The binder covers a largely helical patch on a Sphingomonas peptidoglycan endopeptidase, where exposed alanines form a low, nonpolar surface bordered by charged side chains and loops. The binder is a nanobody (VHH). All structures and binding effects described here are computed estimates, and only experiments could confirm them.

Target sequence: MTTFATGPRPPPGKEEECIAAARAAIGVRFRVHGRSPDFGLDCVGLAALAARAAGFAGEIPGNYALRGGDAATLVARFDASGLVRCPSVPGAIALFETGPAQFHLAVLVPGGIVHADAMLRRVVERPGDAPWPTLGCWCVRGE

Starting nanobody: EVQLVESGGGVVQPGGSLRLSCVASRIIFSLIALAWYRQTPGNQRDWLATITRGGRTYYADSVKGRFTVSRDNAKNTVYLQMNSLRPEDTALYYCRDIFRLYWGQGTLVTVSS

Modelled complex:
């Protein structure tokens, strides 16, 4: 019955909050399945930290979906998460395809991305475009 | 769990200045990243500024150039220096532990002639 706008619209100022929270996590240890900045974060943990700081109350898809899943299913889970589809802009959570059935999350920032880097074993800011194809971007909806 | 107590709010004329304090306890302060928010009645809390564990700062566009966040790790305190205050800066001001998502109780700032 009721149809809500599900397409991109400008977030009402939450993007700076996401960026600042992600950047606050730079240097936090990488940890597989890590959800705590005190003990470590993986890419899902970083995205969740940034989204929750900006007021998101839902769950970031990730556990079993980032390895062994498929892109269409994972995109659908993000569409159902309570985050809002948005353009590839600073403040967005971006989903990348890093290989067959392998996916990664980052927070977009001016001039680059912030992500939990397993090779560097910590959260880092990487300048420039991500080196992977983007499957979609989602933003925290203002209240 | 972490405890945050804000202070320094009060009544000030337009164009004036205030410095708010947020004292953190029950935590090793060098592990904490703090943000300042404000809230007017009937509205959600708006993010204003963040200071990272290493002291790097970020600001909302609405307060850039007027507000400065800083930290004094020896006093377990984060400050918000507010200059060139305007009536629309009237609000309840909160500090927040970004990692643990805990809020202080707030301190009221009223900008009125």
């Amino acid at each position: 019955m009721t149809t809500f706008a599900t397409g991109p619209r400008p977030p009402p100022g939450k993007e700076e909050e996401c960026i600042a929270a992600a950047r606050a996590a730079i240097g936090v240890r990488f940890r597989v399945h890590g959800r705590s900045p005190d003990f470590g974060l993986d890419c899902v943990g970083l995205a969740a930290l940034a989204a929750r700081a900006a007021g998101f109350a839902g769950e970031i898809p990730g556990n079993y979906a980032l390895r062994g899943g498929d892109a269409a299913t994972l995109v659908a889970r993000f569409d159902a998460s309570g985050l809002v589809r948005c353009p590839s802009v600073p403040g967005a959570i971006a989903l990348f395809e890093t290989g067959p059935a392998q996916f990664h999350l980052a927070v977009l920032v001016p001039g680059g991305i912030v992500h939990a880097d397993a090779m560097l074993r910590r959260v880092v800011e990487r300048p420039g475009d991500a080196p992977w194809p983007t499957l979609g971007c989602w933003c925290v909806r203002g209240e | 769990e972490v405890q945050l107590v804000e202070s320094g709010g009060g009544v000030v004329q337009p164009g004036g200045s205030l410095r708010l304090s947020c004292v953190a306890s029950r935590i090793i302060f060098s592990l904490i990243a703090l943000a300042w928010y404000r809230q007017t009645p009937g509205n959600q809390r708006d993010w204003l500024a963040t200071i990272t564990r290493g002291g790097r700062t970020y600001y909302a566009d609405s307060v850039k150039g007027r507000f400065t966040v800083s930290r004094d790790n020896a006093k377990n305190t984060v400050y918000l220096q507010m200059n060139s205050l305007r009536p629309e800066d009237t609000a309840l001001y909160y500090c927040r532990d970004i990692f643990r998502l805990y809020w202080g109780q707030g301190t009221l700032v009223t900008v009125s002639s």

Residues are numbered sequentially along each chain, without an antibody numbering scheme. In the starting model, the nanobody's framework meets the target's E16, E17, A20 and E143, while CDR2 lies against R23 and A24. CDR3 reaches across A24, A25, P37, L49, R52 and A53 and forms salt bridges to E17 and D38. Every edit is in the nanobody, and each mutant is made from and compared with the template, meaning the best design so far.

The first mutant carries F99K in CDR3, where the phenylalanine rests against the target's A24, A25, P37 and L49. Predicted binding is much weaker, and the template stays as it is. The mutant cannot be placed on the target with any certainty, so there are no new contacts to read. The ring's neighbours are all nonpolar, and a lysine would probably have to bring its charge among them while giving up a broad hydrophobic face.

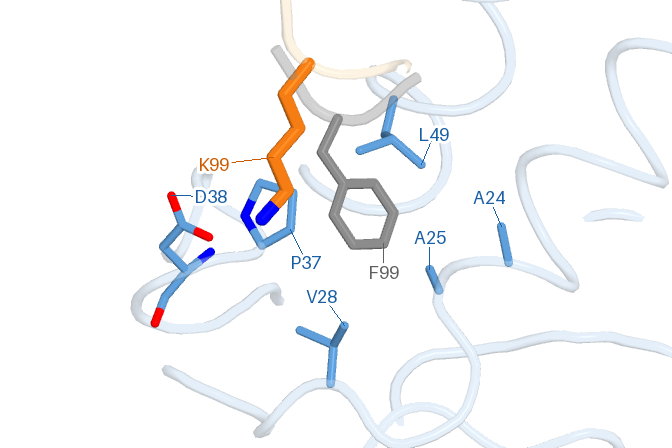
F99K laid onto the earlier design's pose near target A24, A25, V28, P37, D38 and L49, with the old side chain in gray, the new one in orange and target residues in blue. Only one of the repeated predictions is pictured each time, with dashes for its possible hydrogen bonds; the discussion ignores those that don't recur across predictions.

A33V changes a CDR1 alanine that only grazes the target's A24. This mutant comes out far ahead in the prediction and becomes the template. The valine makes full contact with A24, and the nanobody's F99 now also reaches the target's V28. The two added methyl groups probably close a small gap over the helix, where an alanine side chain is too short to meet the binder halfway.

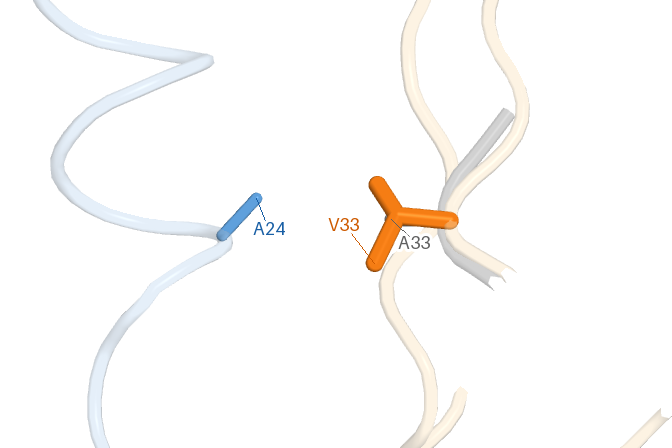
A33V next to target A24.

In CDR3, I98F replaces an isoleucine that lightly brushes the target's A21 and A53. The mutant underperforms in silico and is set aside. Its ring reaches the target's E17, A20, A21 and A53, and elsewhere the nanobody's Q44 gains G142, its R53 pairs with D38 and its F99 gains A21. However, V33 loses the target's A24, and F99 loses A25 and V28. In this template, the larger side chain may win its contacts at the expense of its neighbours' fit.

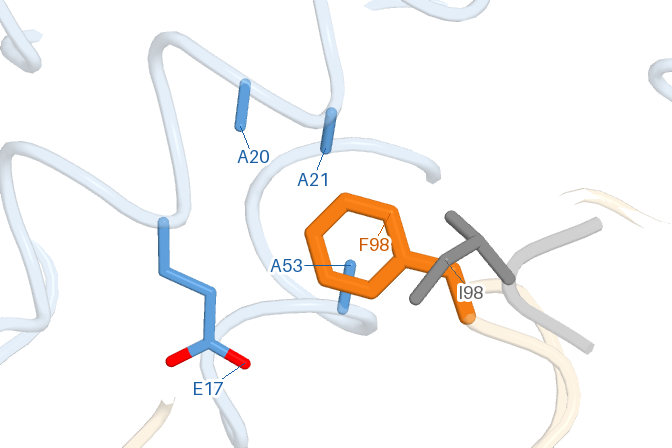
I98F among target E17, A20, A21 and A53.

Y58F removes the hydroxyl from a CDR2 tyrosine lying against the target's A20 and R23. The edit is predicted to be severely damaging and is not kept. The phenylalanine touches the same residues, the nanobody's I98 settles against the target's A21, and its R56 comes close to the target's R23. That meeting of positive charges may be costly, and the hydroxyl may suit this polar edge better than a bare ring. No hydrogen bond from the tyrosine is seen, though, so the contacts do not fully explain the size of the loss.

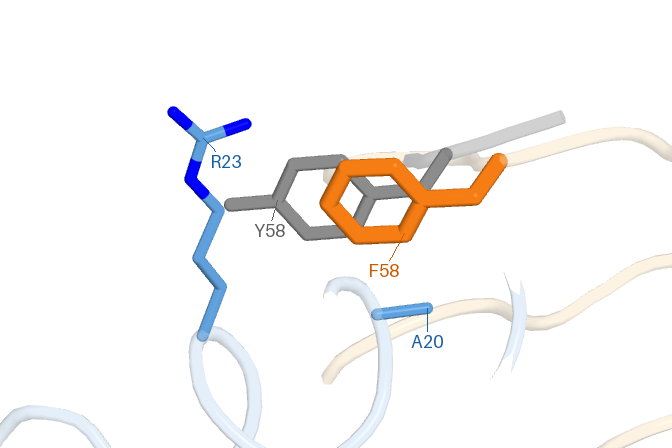
Y58F beside target A20 and R23.

The next edit is R53F in CDR2, where the arginine makes only glancing contact with the target's I26, G27 and V28. It comes out behind in the prediction, leaving the template unchanged. The phenylalanine finds no lasting partner, and while the nanobody's F29 gains the target's D38, its Q44 loses E143. A hydrophobic ring with nothing to cover may be a poor trade for a residue that is comfortable in water.

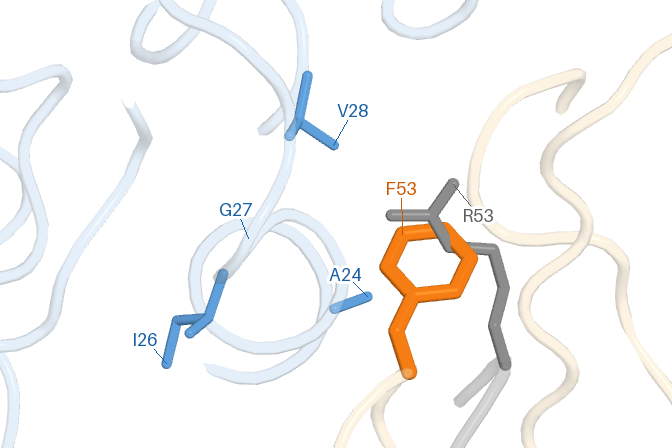
R53F near target A24, I26, G27 and V28.

F99Y adds a hydroxyl to the CDR3 ring that now sits among the target's A24, A25, V28, P37 and L49. The result is far weaker predicted binding, so phenylalanine stays. Of those partners, the tyrosine holds only P37 and L49. The salt bridges from the nanobody's R96 to E17 and from its R100 to D38 both disappear, although its R53 takes up D38 and its I98 gains A21. A polar tip seems to fit this nonpolar spot poorly, perhaps shifting the whole loop.

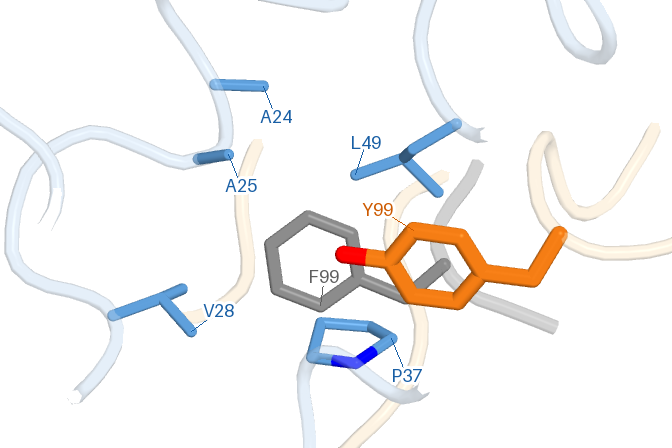
F99Y with target A24, A25, V28, P37 and L49.

One position along, R100T replaces the CDR3 arginine that forms a salt bridge with the target's D38. The mutant underperforms by a wide margin in silico and is dropped. Its position on the target is too uncertain to interpret. Threonine is short and neutral and cannot reproduce the ion pair, which suggests that the bridge helps hold CDR3 in place.

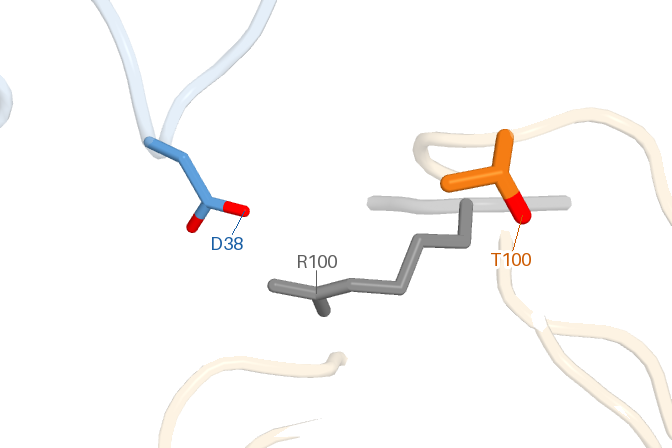
R100T beside target D38.

With F99M, a flexible nonpolar chain takes the place of the ring that contacts the target's A24, A25, V28, P37 and L49. This is predicted to be strongly damaging, and the template is retained. Methionine keeps all those partners except V28, while the nanobody's I98 gains the target's A21 and its L101 gains A53. The contacts change too little to account for such a drop. Hydrophobicity alone appears insufficient, and the flat, rigid shape of phenylalanine probably matters too.

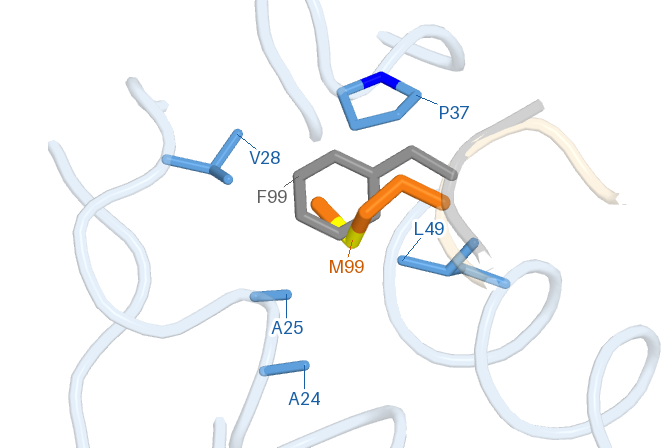
F99M with target A24, A25, V28, P37 and L49.

The following mutant combines F99T and R100Y, changing both the ring on the target's nonpolar patch and the arginine paired with its D38. It falls far behind in the prediction, and neither edit is carried forward. No dependable binding arrangement emerges. Threonine offers much less surface than phenylalanine and tyrosine has no positive charge, so either could be responsible, and this mutant cannot separate them.

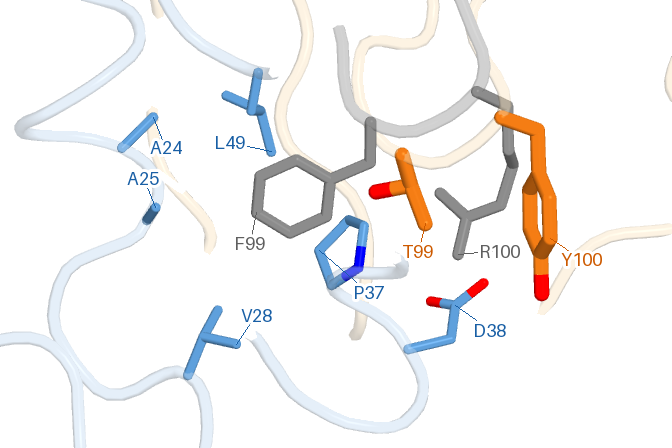
F99T and R100Y laid onto the earlier design's pose, with target A24, A25, V28, P37, D38 and L49.

T52S and R56N come together in CDR2, where the threonine touches the target's A24 and the arginine has no consistent partner. Predicted binding is stronger, and this mutant becomes the template, with V33, S52 and N56. Serine still touches A24, and asparagine remains free of steady contact. The nanobody's Y58 gains A24 and its I98 gains A21, while V33 and F99 lose A24 and Q44 loses E143. The smaller serine may let CDR2 settle differently on the helix, or the asparagine may relieve repulsion near the target's R23. Neither edit is tested alone, so the gain belongs to the pair.

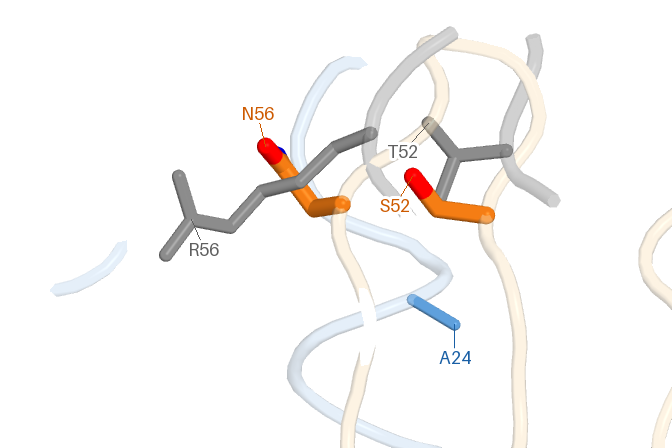
T52S and R56N, shown with target A24.

Another CDR2 pair, S52V and Y58W, enlarges the serine on the target's A24 and the tyrosine on its A20, R23 and A24. Together they are predicted to be highly damaging, and both are discarded. The model does not settle on a clear complex. Two bulkier side chains may crowd the same stretch of helix, though the share of each is unknown.

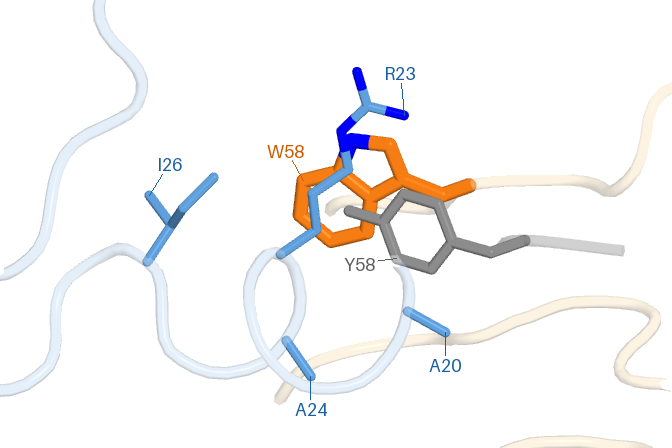
The Y58W edit of this pair, with target A20, R23, A24 and I26.

Y58P puts proline in place of the tyrosine spanning the target's A20, R23 and A24. This mutant comes out a long way behind in the prediction and is not adopted. Its placement is unreliable. Proline lacks the reach of the aromatic ring and also restricts the backbone, so it may disturb both the contact and the shape of CDR2.

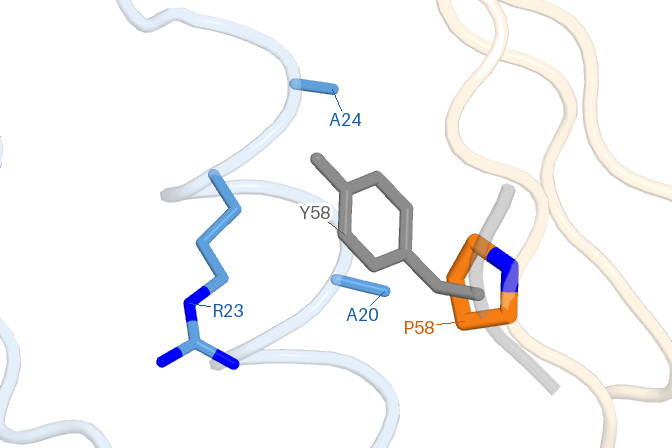
Y58P near target A20, R23 and A24.

Y58D gives the same position, facing the target's A20, R23 and A24, a negative charge. Predicted binding is very much weaker, so the template keeps its tyrosine. No trustworthy complex is obtained. An aspartate could in principle pair with R23, but it would cover the alanines poorly and is costly to remove from water. Taken with the other edits here, this suggests a need for both the tyrosine's ring and its hydroxyl.

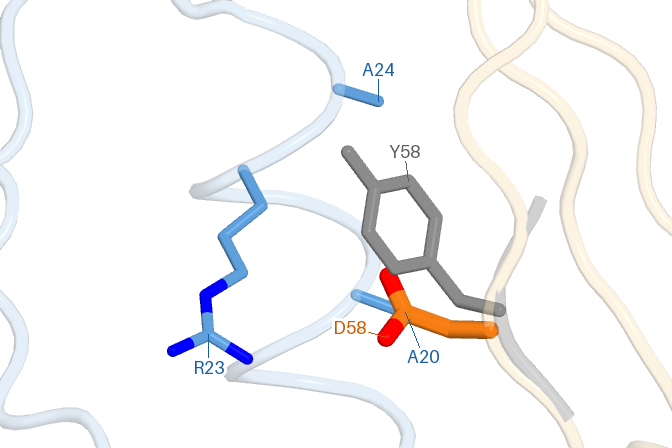
Y58D near target A20, R23 and A24.

S52Q lengthens the CDR2 serine that sits against the target's A24. The mutant heavily underperforms in silico, and serine remains. The way it would meet the target is unresolved. Threonine and serine both fit here in the models, so the likely problem is a lack of room for a long polar side chain so close to the helix.

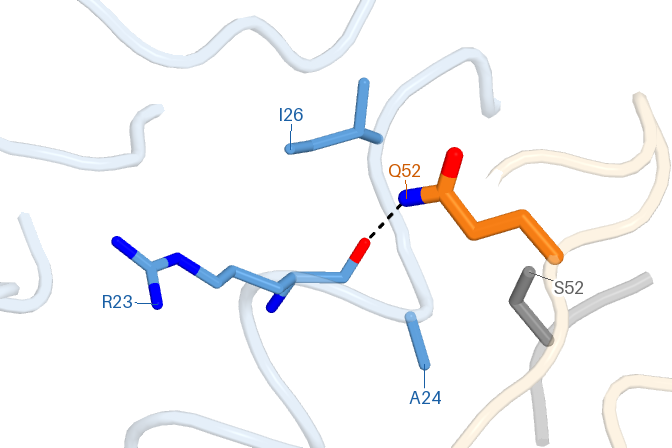
S52Q with target R23, A24 and I26.

I98F is now made in the template carrying S52 and N56, where the isoleucine contacts the target's A21. The edit is predicted to be advantageous, and the mutant becomes the template. The ring covers the target's A20, A21 and A53, and the nanobody's F99 gains A21 while losing V28. In the framework, N43 reaches the target's R9, and D46 forms a salt bridge with it. The two I98F mutants differ only at positions 52 and 56, so the reversal points to context: the altered CDR2 may allow a slightly different seating that accommodates the ring.

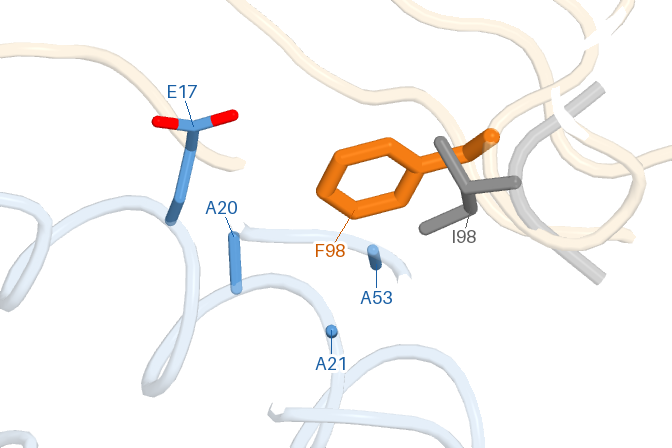
I98F in the newer template, with target E17, A20, A21 and A53.

R53S shortens the CDR2 arginine, which in this template forms a hydrogen bond to the backbone of the target's P37 and a salt bridge with D38. The edit is predicted to be tolerated, with essentially no change, and the template keeps arginine. Serine makes no persistent contact, and the nanobody's R96 loses its salt bridge to the target's E17 and its packing against A53. The contacts do not explain why these losses cost so little. Exposed ion pairs often add little net energy, and a small polar residue may suit this site better than the phenylalanine tried earlier.

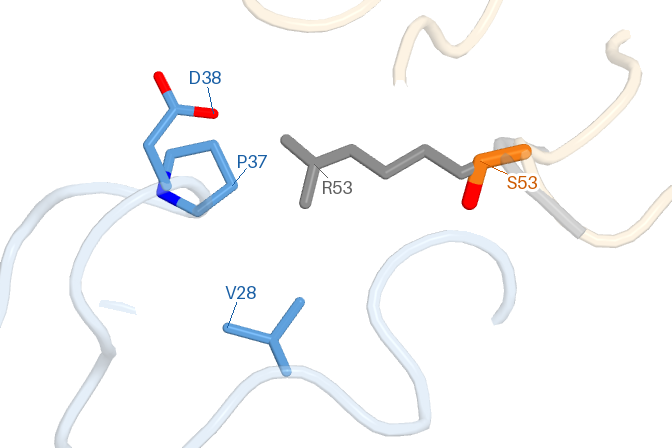
R53S near target V28, P37 and D38.

L101A trims the CDR3 leucine that leans on the target's R52. The mutant comes out about level in the prediction, and leucine is retained. Alanine has no regular contact with the target, which suggests that the leucine's contact is peripheral and contributes little.

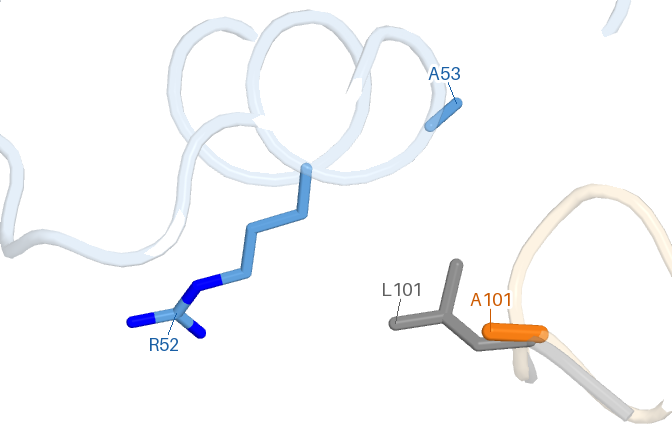
L101A near target R52 and A53.

The best design overall carries A33V, T52S, R56N and I98F. It far outperforms the starting nanobody in silico, and its interface is predicted with confidence.

Final nanobody: EVQLVESGGGVVQPGGSLRLSCVASRIIFSLIVLAWYRQTPGNQRDWLATISRGGNTYYADSVKGRFTVSRDNAKNTVYLQMNSLRPEDTALYYCRDFFRLYWGQGTLVTVSS

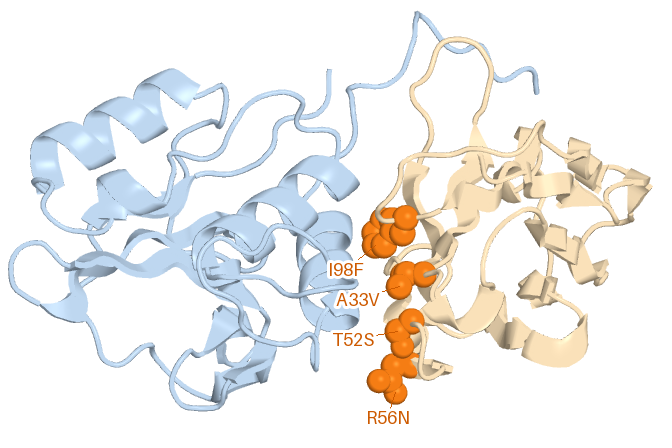
The whole final complex, with the target in pale blue, the nanobody in pale orange and the side chains that differ from the start as orange spheres.

For this target, the predictions favor close nonpolar coverage of the alanine-rich surface, with charged partners around its edge. The nanobody's F99 is central, lying on the target's A21, A24, A25, P37 and L49, and lysine, tyrosine and methionine are all poor substitutes. Position 58 favors tyrosine across the target's A20, R23 and A24, and position 100 favors arginine opposite D38. Valine is preferred to alanine at position 33. Position 52 suits a small residue, with serine favored in combination with N56, and only alongside that pair does phenylalanine at position 98 help.

The nanobody's Y37 and R96 engage the target's E17, W47 covers E16, E17 and A20, and N43 and D46 meet R9, but none of these positions is tested by an edit. Positions 53 and 101 look more forgiving, accepting serine and alanine respectively. The predictions argue against polar or charged groups at position 99, added bulk at 52, phenylalanine at 53, any of the tested replacements for Y58, and removal of the positive charge at 100.